The target is a DUF6880 family protein from Sulfitobacter, possibly a single domain of it.

Target sequence: MSKKTLNTANLAALGAERLAELLIEVSTGSADMKRRLRLELSHNLGPAELARDVRKRLVTIRRAKSYVGWRKRTALIKDLRTQSAMIIDKIAPDAPADAFDLLWEFLALAPSVMDRVDDSKGDVGAVFADALAEIGQIAARAPLDPIALAERTWEAVQGNTDGAFDGIITRMAPSLGDRGARTSEGADPKL

Starting minibinder: SSSEELQQFKKFLMKHMKKYKKLKKELEKSGSKKKKKKIKRKLKIQEEFIRVLMEVIKRMEKELQ

This is the structural model for those sequences.
Amino acid sequence: MSKKTLNTANLAALGAERLAELLIEVSTGSADMKRRLRLELSHNLGPAELARDVRKRLVTIRRAKSYVGWRKRTALIKDLRTQSAMIIDKIAPDAPADAFDLLWEFLALAPSVMDRVDDSKGDVGAVFADALAEIGQIAARAPLDPIALAERTWEAVQGNTDGAFDGIITRMAPSLGDRGARTSEGADPKL
Amino acid sequence: SSSEELQQFKKFLMKHMKKYKKLKKELEKSGSKKKKKKIKRKLKIQEEFIRVLMEVIKRMEKELQ
């Protein structure tokens, strides 16, 4: 393999100080690249600092009103996936309660985000579906208040216009204390 | 306290049982096939939530004995 090939091994051989200089140079003039680097620095400071920065970005995304044209749709998807990956992979291991709140707020972005984009191909919806698939295991690791969780779950069901909270009752049942709620199909309890 | 949580869950269950009864009455009165399908979907969701609440209350009562 050529030592000029753009890969992890060849870049790592440049050394940390040279890589930092290059990252500053290539991120100049790009708010997206600078934001991504700042998230990495926040992660290095710990899950609480990272959580603060992620929450700030979620608020910014929620408040945005301009339509996202096809040229900017890829950048939106990348930003959303960066935020969900930080919550799931970087915050949840050490701060699962914070990760749970953030991931819930992430899913709640769906109505405002979907109003701003043509998602006929389903690429934006898939971002929310992938995040939803992870929320149950994060909830299982978090010390959640059961009554607050029950109220929050019901609210999400009522506001689930875009499918971001599909199946949330089943996903939260173990954290509410009913691991068998969905699997008791042959014996329907009377109300 | 655990006793206060239990009472909050019981109150929450009662609220949802009332919602369920109201939806059942709406289904019986509905003449539209489209309306009936929508109400049946709401009933199924309400039934699932009520069942989960009942299981939580049962466990909390057992733990408080």

All structures and outcomes here are computed, and none has experimental support.

The first variant, R59K, ranks about level with the starting design. In the binder's second helix, R59 hydrogen-bonds to the backbone of target L176, whereas lysine finds no lasting partner. The binder also repositions, losing the bond from its E48 to target T170 but gaining contacts with target R179 and V157, so gains and losses may cancel. The starting sequence remains the working design.

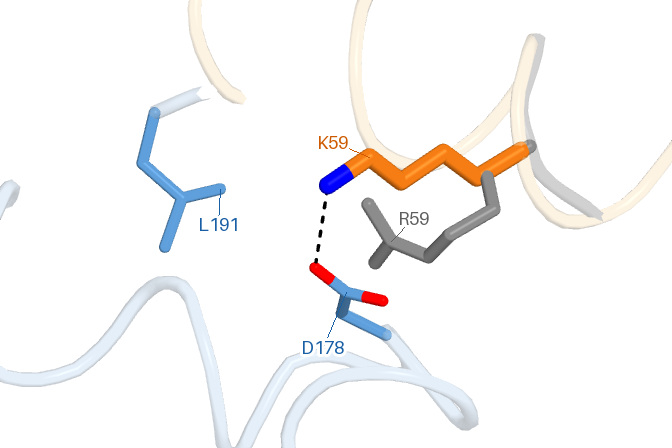
R59K near target D178 and L191, with the old side chain gray, the new one orange and target residues blue. The close-ups each come from a single predicted structure, whose polar contacts are dashed; a bond that most other predictions lack is treated as absent in the text.

With F12K, the modelled interface deteriorates sharply. F12, in the binder's first helix, lies against target I147, A150 and E151, and the lysine variant cannot be placed reliably on the target. A charged tip probably suits this largely nonpolar patch poorly, even with a glutamate nearby, so F12 stays.

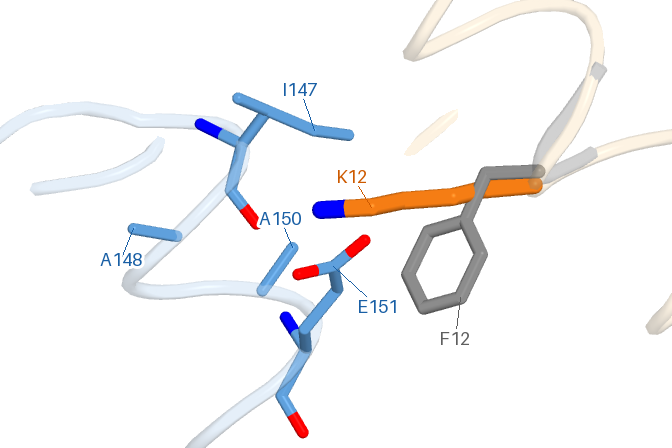
F12K, overlaid on the earlier pose, beside target I147, A148, A150 and E151.

S2L ranks better and becomes the working design. Neither serine nor leucine at the start of the first helix holds a contact with the target, so any benefit seems indirect. The binder settles differently, bringing its I45 against target V157 and letting its R59 hydrogen-bond to the backbone of target A173.

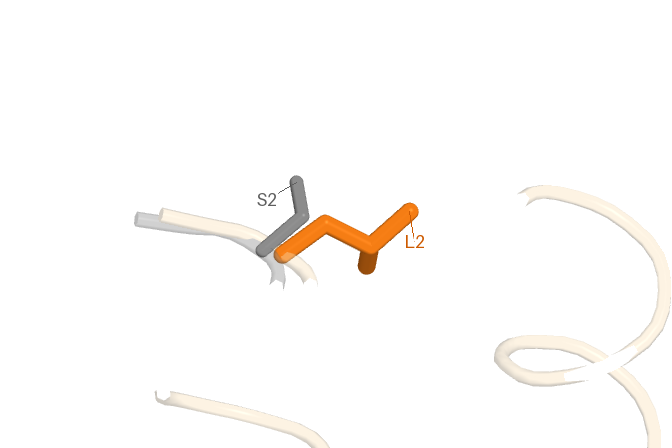
S2L, with no target residue near enough to be drawn.

F49N is predicted to bind far more weakly and is dropped. From the second helix, F49 spans target A150, W154 and I169, while asparagine reaches only I169. The binder moves, and although its first helix gains contacts, its I45 and Q46 both come away from target W154. A small polar amide apparently cannot replace the ring at the centre of this hydrophobic surface.

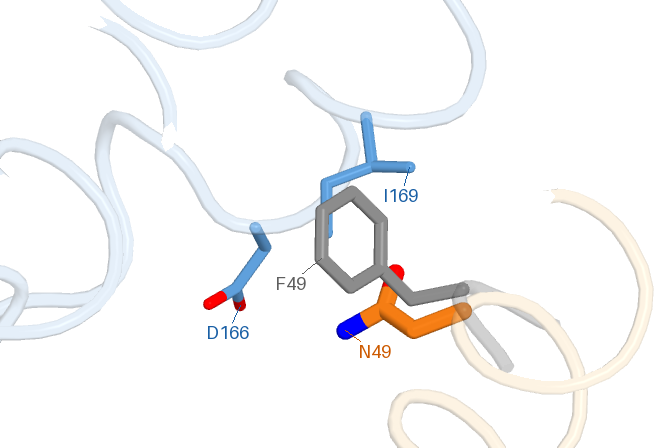
F49N beside target D166 and I169.

The predicted effect of M60R is positive, and it is carried forward. Late in the second helix, M60 only grazes target G177. Arginine hydrogen-bonds to the backbone of target L176 and G177 and rests against target R179, while binder R59 gives up its own backbone bonds. Guanidinium is a good donor to backbone carbonyls, which plausibly outweighs the like charge of R179.

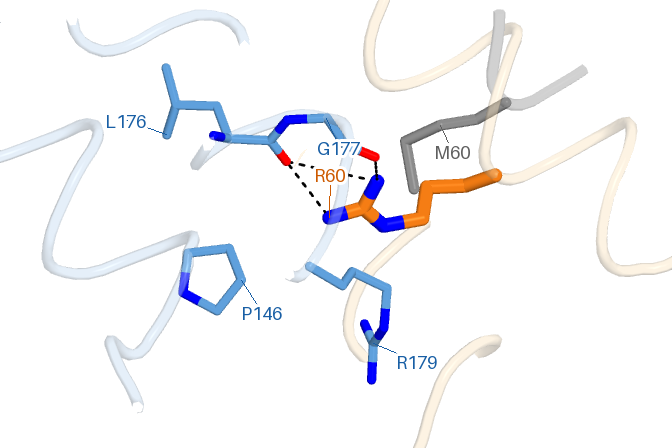
M60R among target P146, L176, G177 and R179.

R59A leaves the ranking essentially unchanged and is not adopted. With binder R60 now bonding to the target backbone, R59 merely brushes target G177, so alanine, which makes no lasting contact, has little to lose.

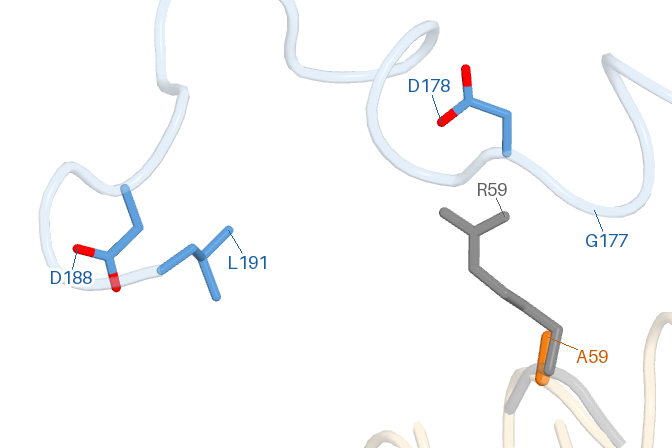
R59A near target G177, D178, D188 and L191.

L2N/E5F/R59M underperforms heavily in silico and is discarded. In the current working design, binder L2 leans on target R179, and E5, a turn further along, forms a salt bridge with R179 while lying against target P146 and I147. Asparagine loses the former contact, phenylalanine keeps only P146, and M59 engages nothing. Binder R60 also loses its backbone bonds. The loss of the R179 contacts is a plausible cause, but the changes cannot be separated here.

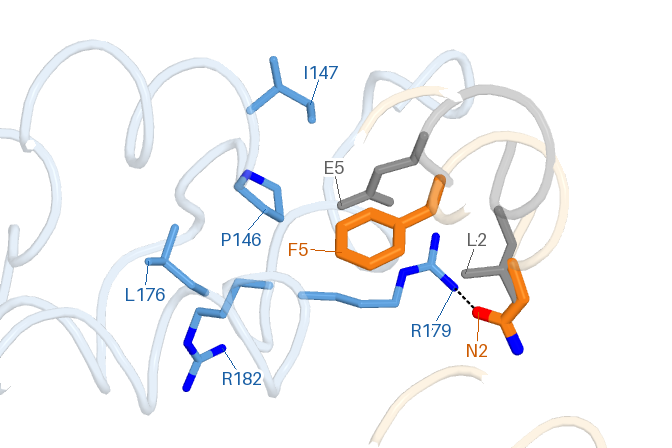
E5F and L2N with target P146, I147, L176, R179 and R182.

F9I/E48D/R59V also ranks far worse and is left behind. The model yields no dependable complex, so only the old contacts can be read. Binder F9, in the first helix, covers target P146 and I147, and E48, in the second, lies along target I169 and hydrogen-bonds to T170. Isoleucine and aspartate both have less reach, while R59 had little contact to lose. No single change can be blamed.

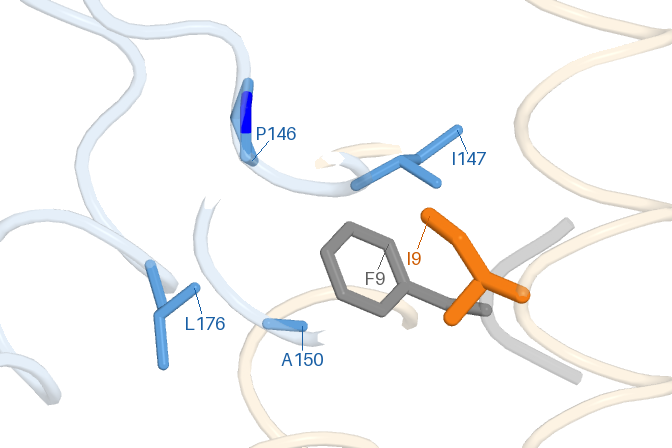
F9I beside target P146, I147, A150 and L176.

For E5R, the predicted effect is strongly negative, and the glutamate stays. Arginine still touches target P146 but loses I147 and the salt bridge to target R179, and binder R60 slips off R179 too. Reversing the charge puts another cation near those arginines, which suggests that an acid is valuable at binder position 5.

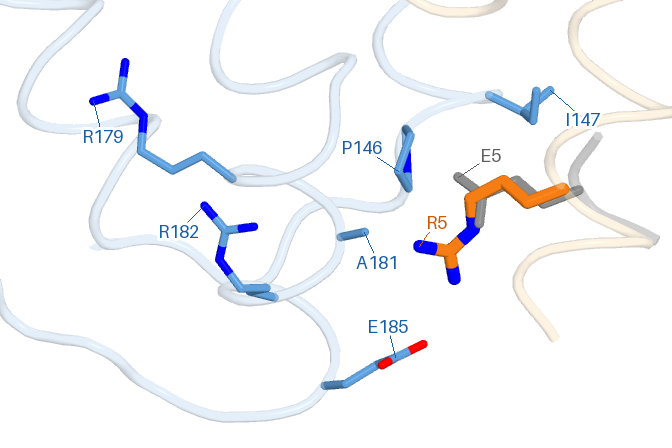
E5R with target P146, I147, R179, A181, R182 and E185.

Q46M makes the modelled interface deteriorate markedly and is not kept. Both glutamine and methionine sit against target W154 from the second helix. The differences lie elsewhere: binder I45 leaves W154, and binder R60 loses its bond to target G177 and its contact with R179. The polar amide may help seat the helix, but the contacts do not readily explain so large a drop.

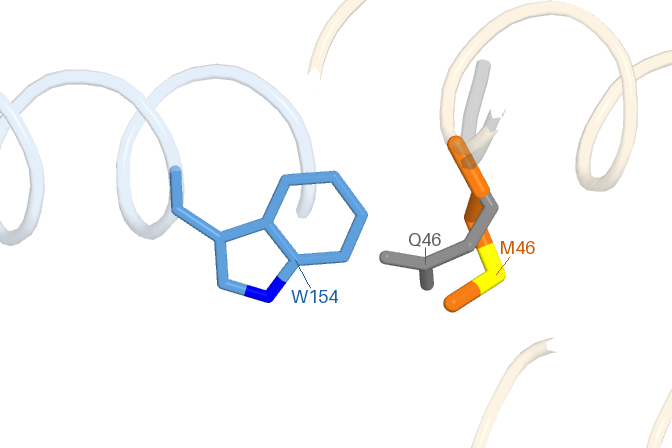
Q46M against target W154.

E48K performs much like the working design, which stays as it is. Lysine gives up the contact with target I169 but still hydrogen-bonds to target T170. A threonine hydroxyl can both donate and accept, so a long polar side chain of either charge seems to serve.

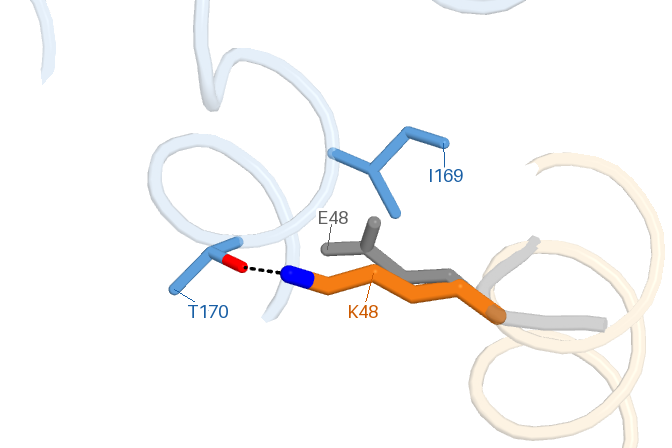
E48K beside target I169 and T170.

R59I has no appreciable predicted effect. Isoleucine rests on target G177, which arginine only skims, but this extra nonpolar contact earns no place in the working design.

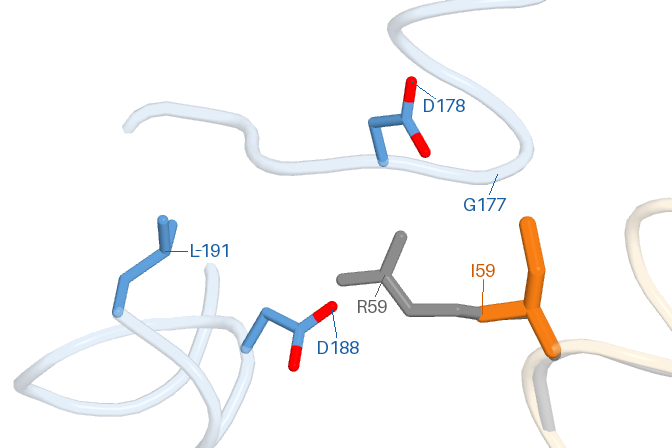
R59I near target G177, D178, D188 and L191.

R60V is predicted to bind more weakly, so the arginine is retained. Valine is short and has no side-chain donor, and it loses both the bonding to the backbone of target L176 and G177 and the contact with R179. Together with M60R, this suggests that the position rewards hydrogen bonding at a distance over hydrophobicity.

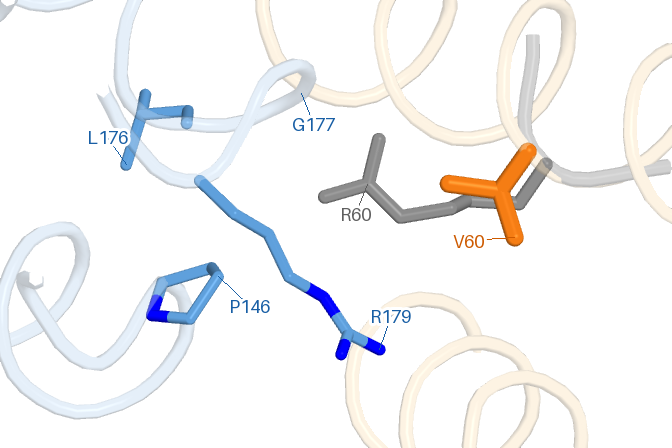
R60V with target P146, L176, G177 and R179.

With K19F, the ranking holds steady and the change is set aside. Lysine and phenylalanine alike only graze target W154 from the first helix. The position is probably too peripheral for the new ring to stack usefully on the tryptophan.

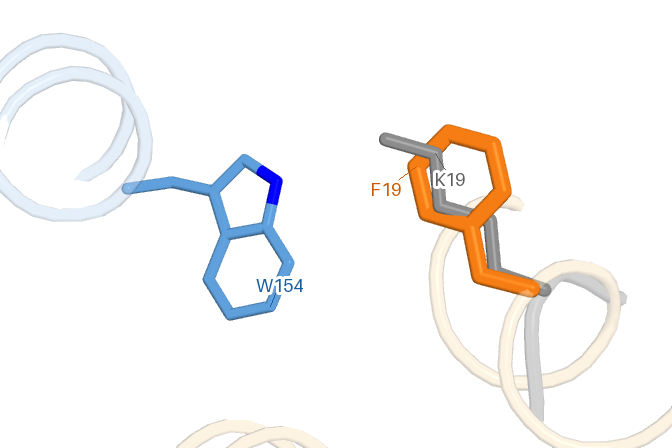
K19F near target W154.

V52A underperforms in silico and is rejected. From the middle of the second helix, valine fits against target I169 and A173, whereas alanine hardly reaches I169 and loses A173. Binder R60 also parts from target R179. Trimming the branched side chain likely leaves this hydrophobic patch underfilled.

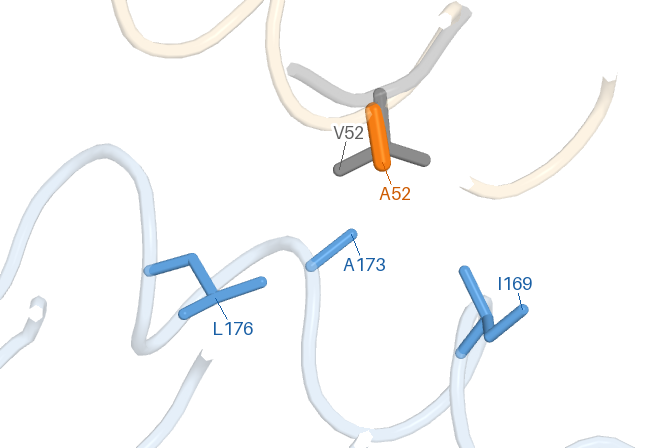
V52A facing target I169, A173 and L176.

E48F ranks much worse, so the glutamate remains. No trustworthy bound arrangement emerges for this variant. Phenylalanine might look a good match for target I169, but it is bulky and cannot form the hydrogen bond to target T170 that glutamate and lysine both make. The position appears to need a flexible side chain with a polar end.

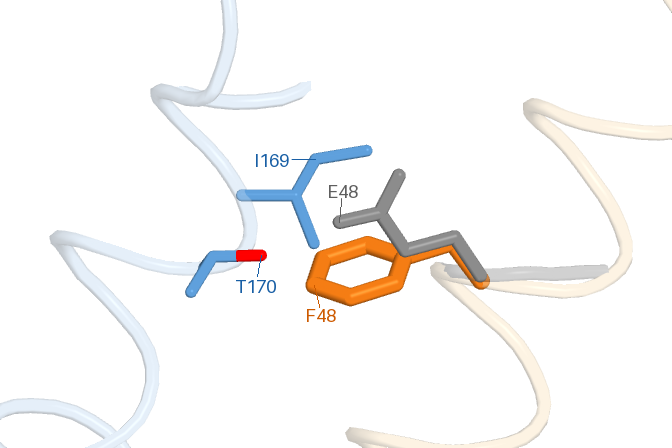
E48F, overlaid on the earlier pose, beside target I169 and T170.

The predicted effect of R59F is neutral, and it is not taken up. The ring settles onto target G177, while binder R60 loses its bond to that residue and its contact with target R179. Either these effects offset each other or those particular R60 contacts are dispensable, which cautions against using their loss to explain other variants.

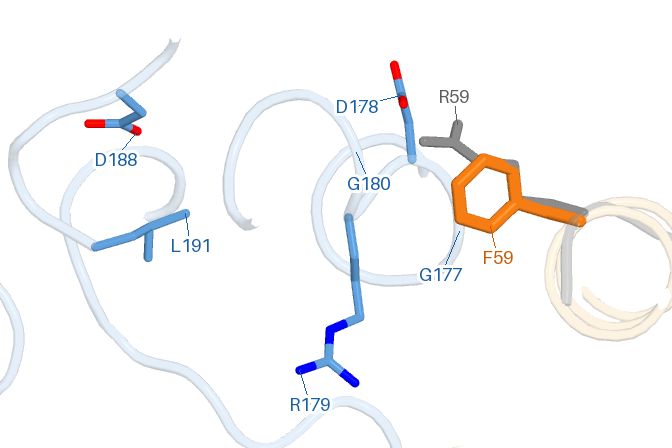
R59F with target G177, D178, R179, G180, D188 and L191.

With F12M/V56A/R59A, the modelled interface improves, and all three changes enter the working design. Binder M12 keeps the contact with target A150 but loses E151. In the second helix, A56 only skims target L176, where valine sat firmly, while A59 now lies against target G177 and D178. Elsewhere, binder L2 meets target A181 and S184, binder E5 hydrogen-bonds to S184, and binder R60 leaves target R179. Smaller side chains may let this part of the target nestle closer. R59A was neutral alone and the other changes were not tried singly, so the credit belongs to the combination.

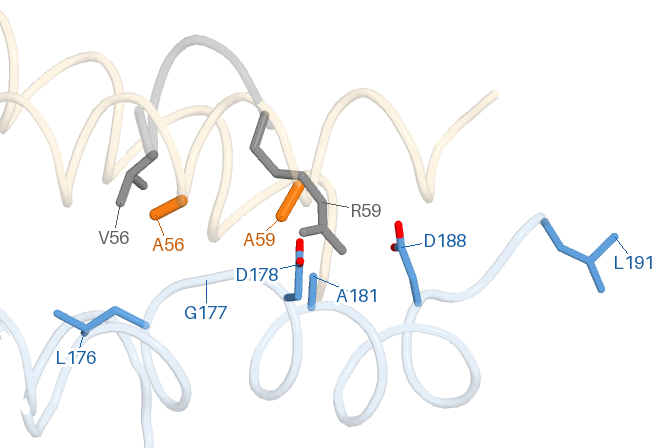
R59A and V56A with target L176, G177, D178, A181, D188 and L191.

This last variant is the best of the run. It carries S2L/F12M/V56A/R59A/M60R, ranks far better than the start, and has a confidently predicted interface.

Final design: SLSEELQQFKKMLMKHMKKYKKLKKELEKSGSKKKKKKIKRKLKIQEEFIRVLMEAIKAREKELQ

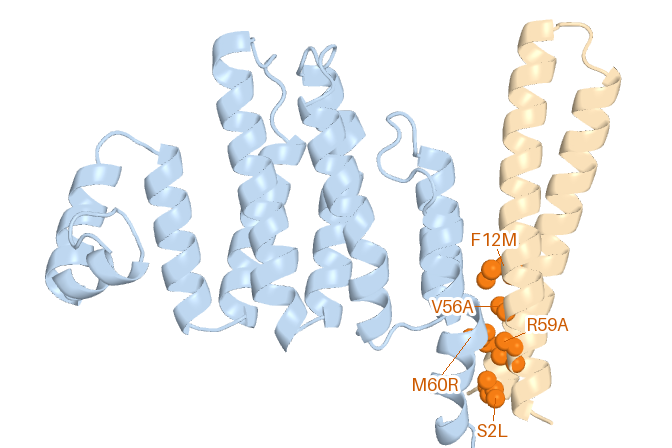
The final complex, with the target pale blue, the binder pale orange and the side chains that differ from the start as orange spheres.

The predictions favor a binder that covers the target's hydrophobic helical face and holds its edges with polar groups. At the centre, they favor a large nonpolar side chain like F49 over target A150, W154 and I169, with valine rather than alanine at binder position 52, facing target I169, A173 and L176. Binder I45 and Q46 flank target W154, and glutamine is preferred to methionine at 46. On the first helix, F9 covers target P146 and I147, though it was never changed alone, and position 12 appears to need a nonpolar residue against target A150.

At the edges, the models favor arginine at binder position 60 for the backbone of target L176 and G177, glutamate or lysine at 48 for target T170, and glutamate at 5, which pairs with target R179 in earlier designs and S184 in the final one. Leucine is preferred to serine at binder position 2 and ends up against target A181, S184, E185 and D188. Position 59 tolerates varied side chains, 19 gains nothing from a ring, and alanine at 56 is supported only in combination. The predictions argue against a positive charge at binder positions 5 or 12, a small polar residue at 49, an aromatic ring at 48, and short nonpolar replacements for V52 or R60.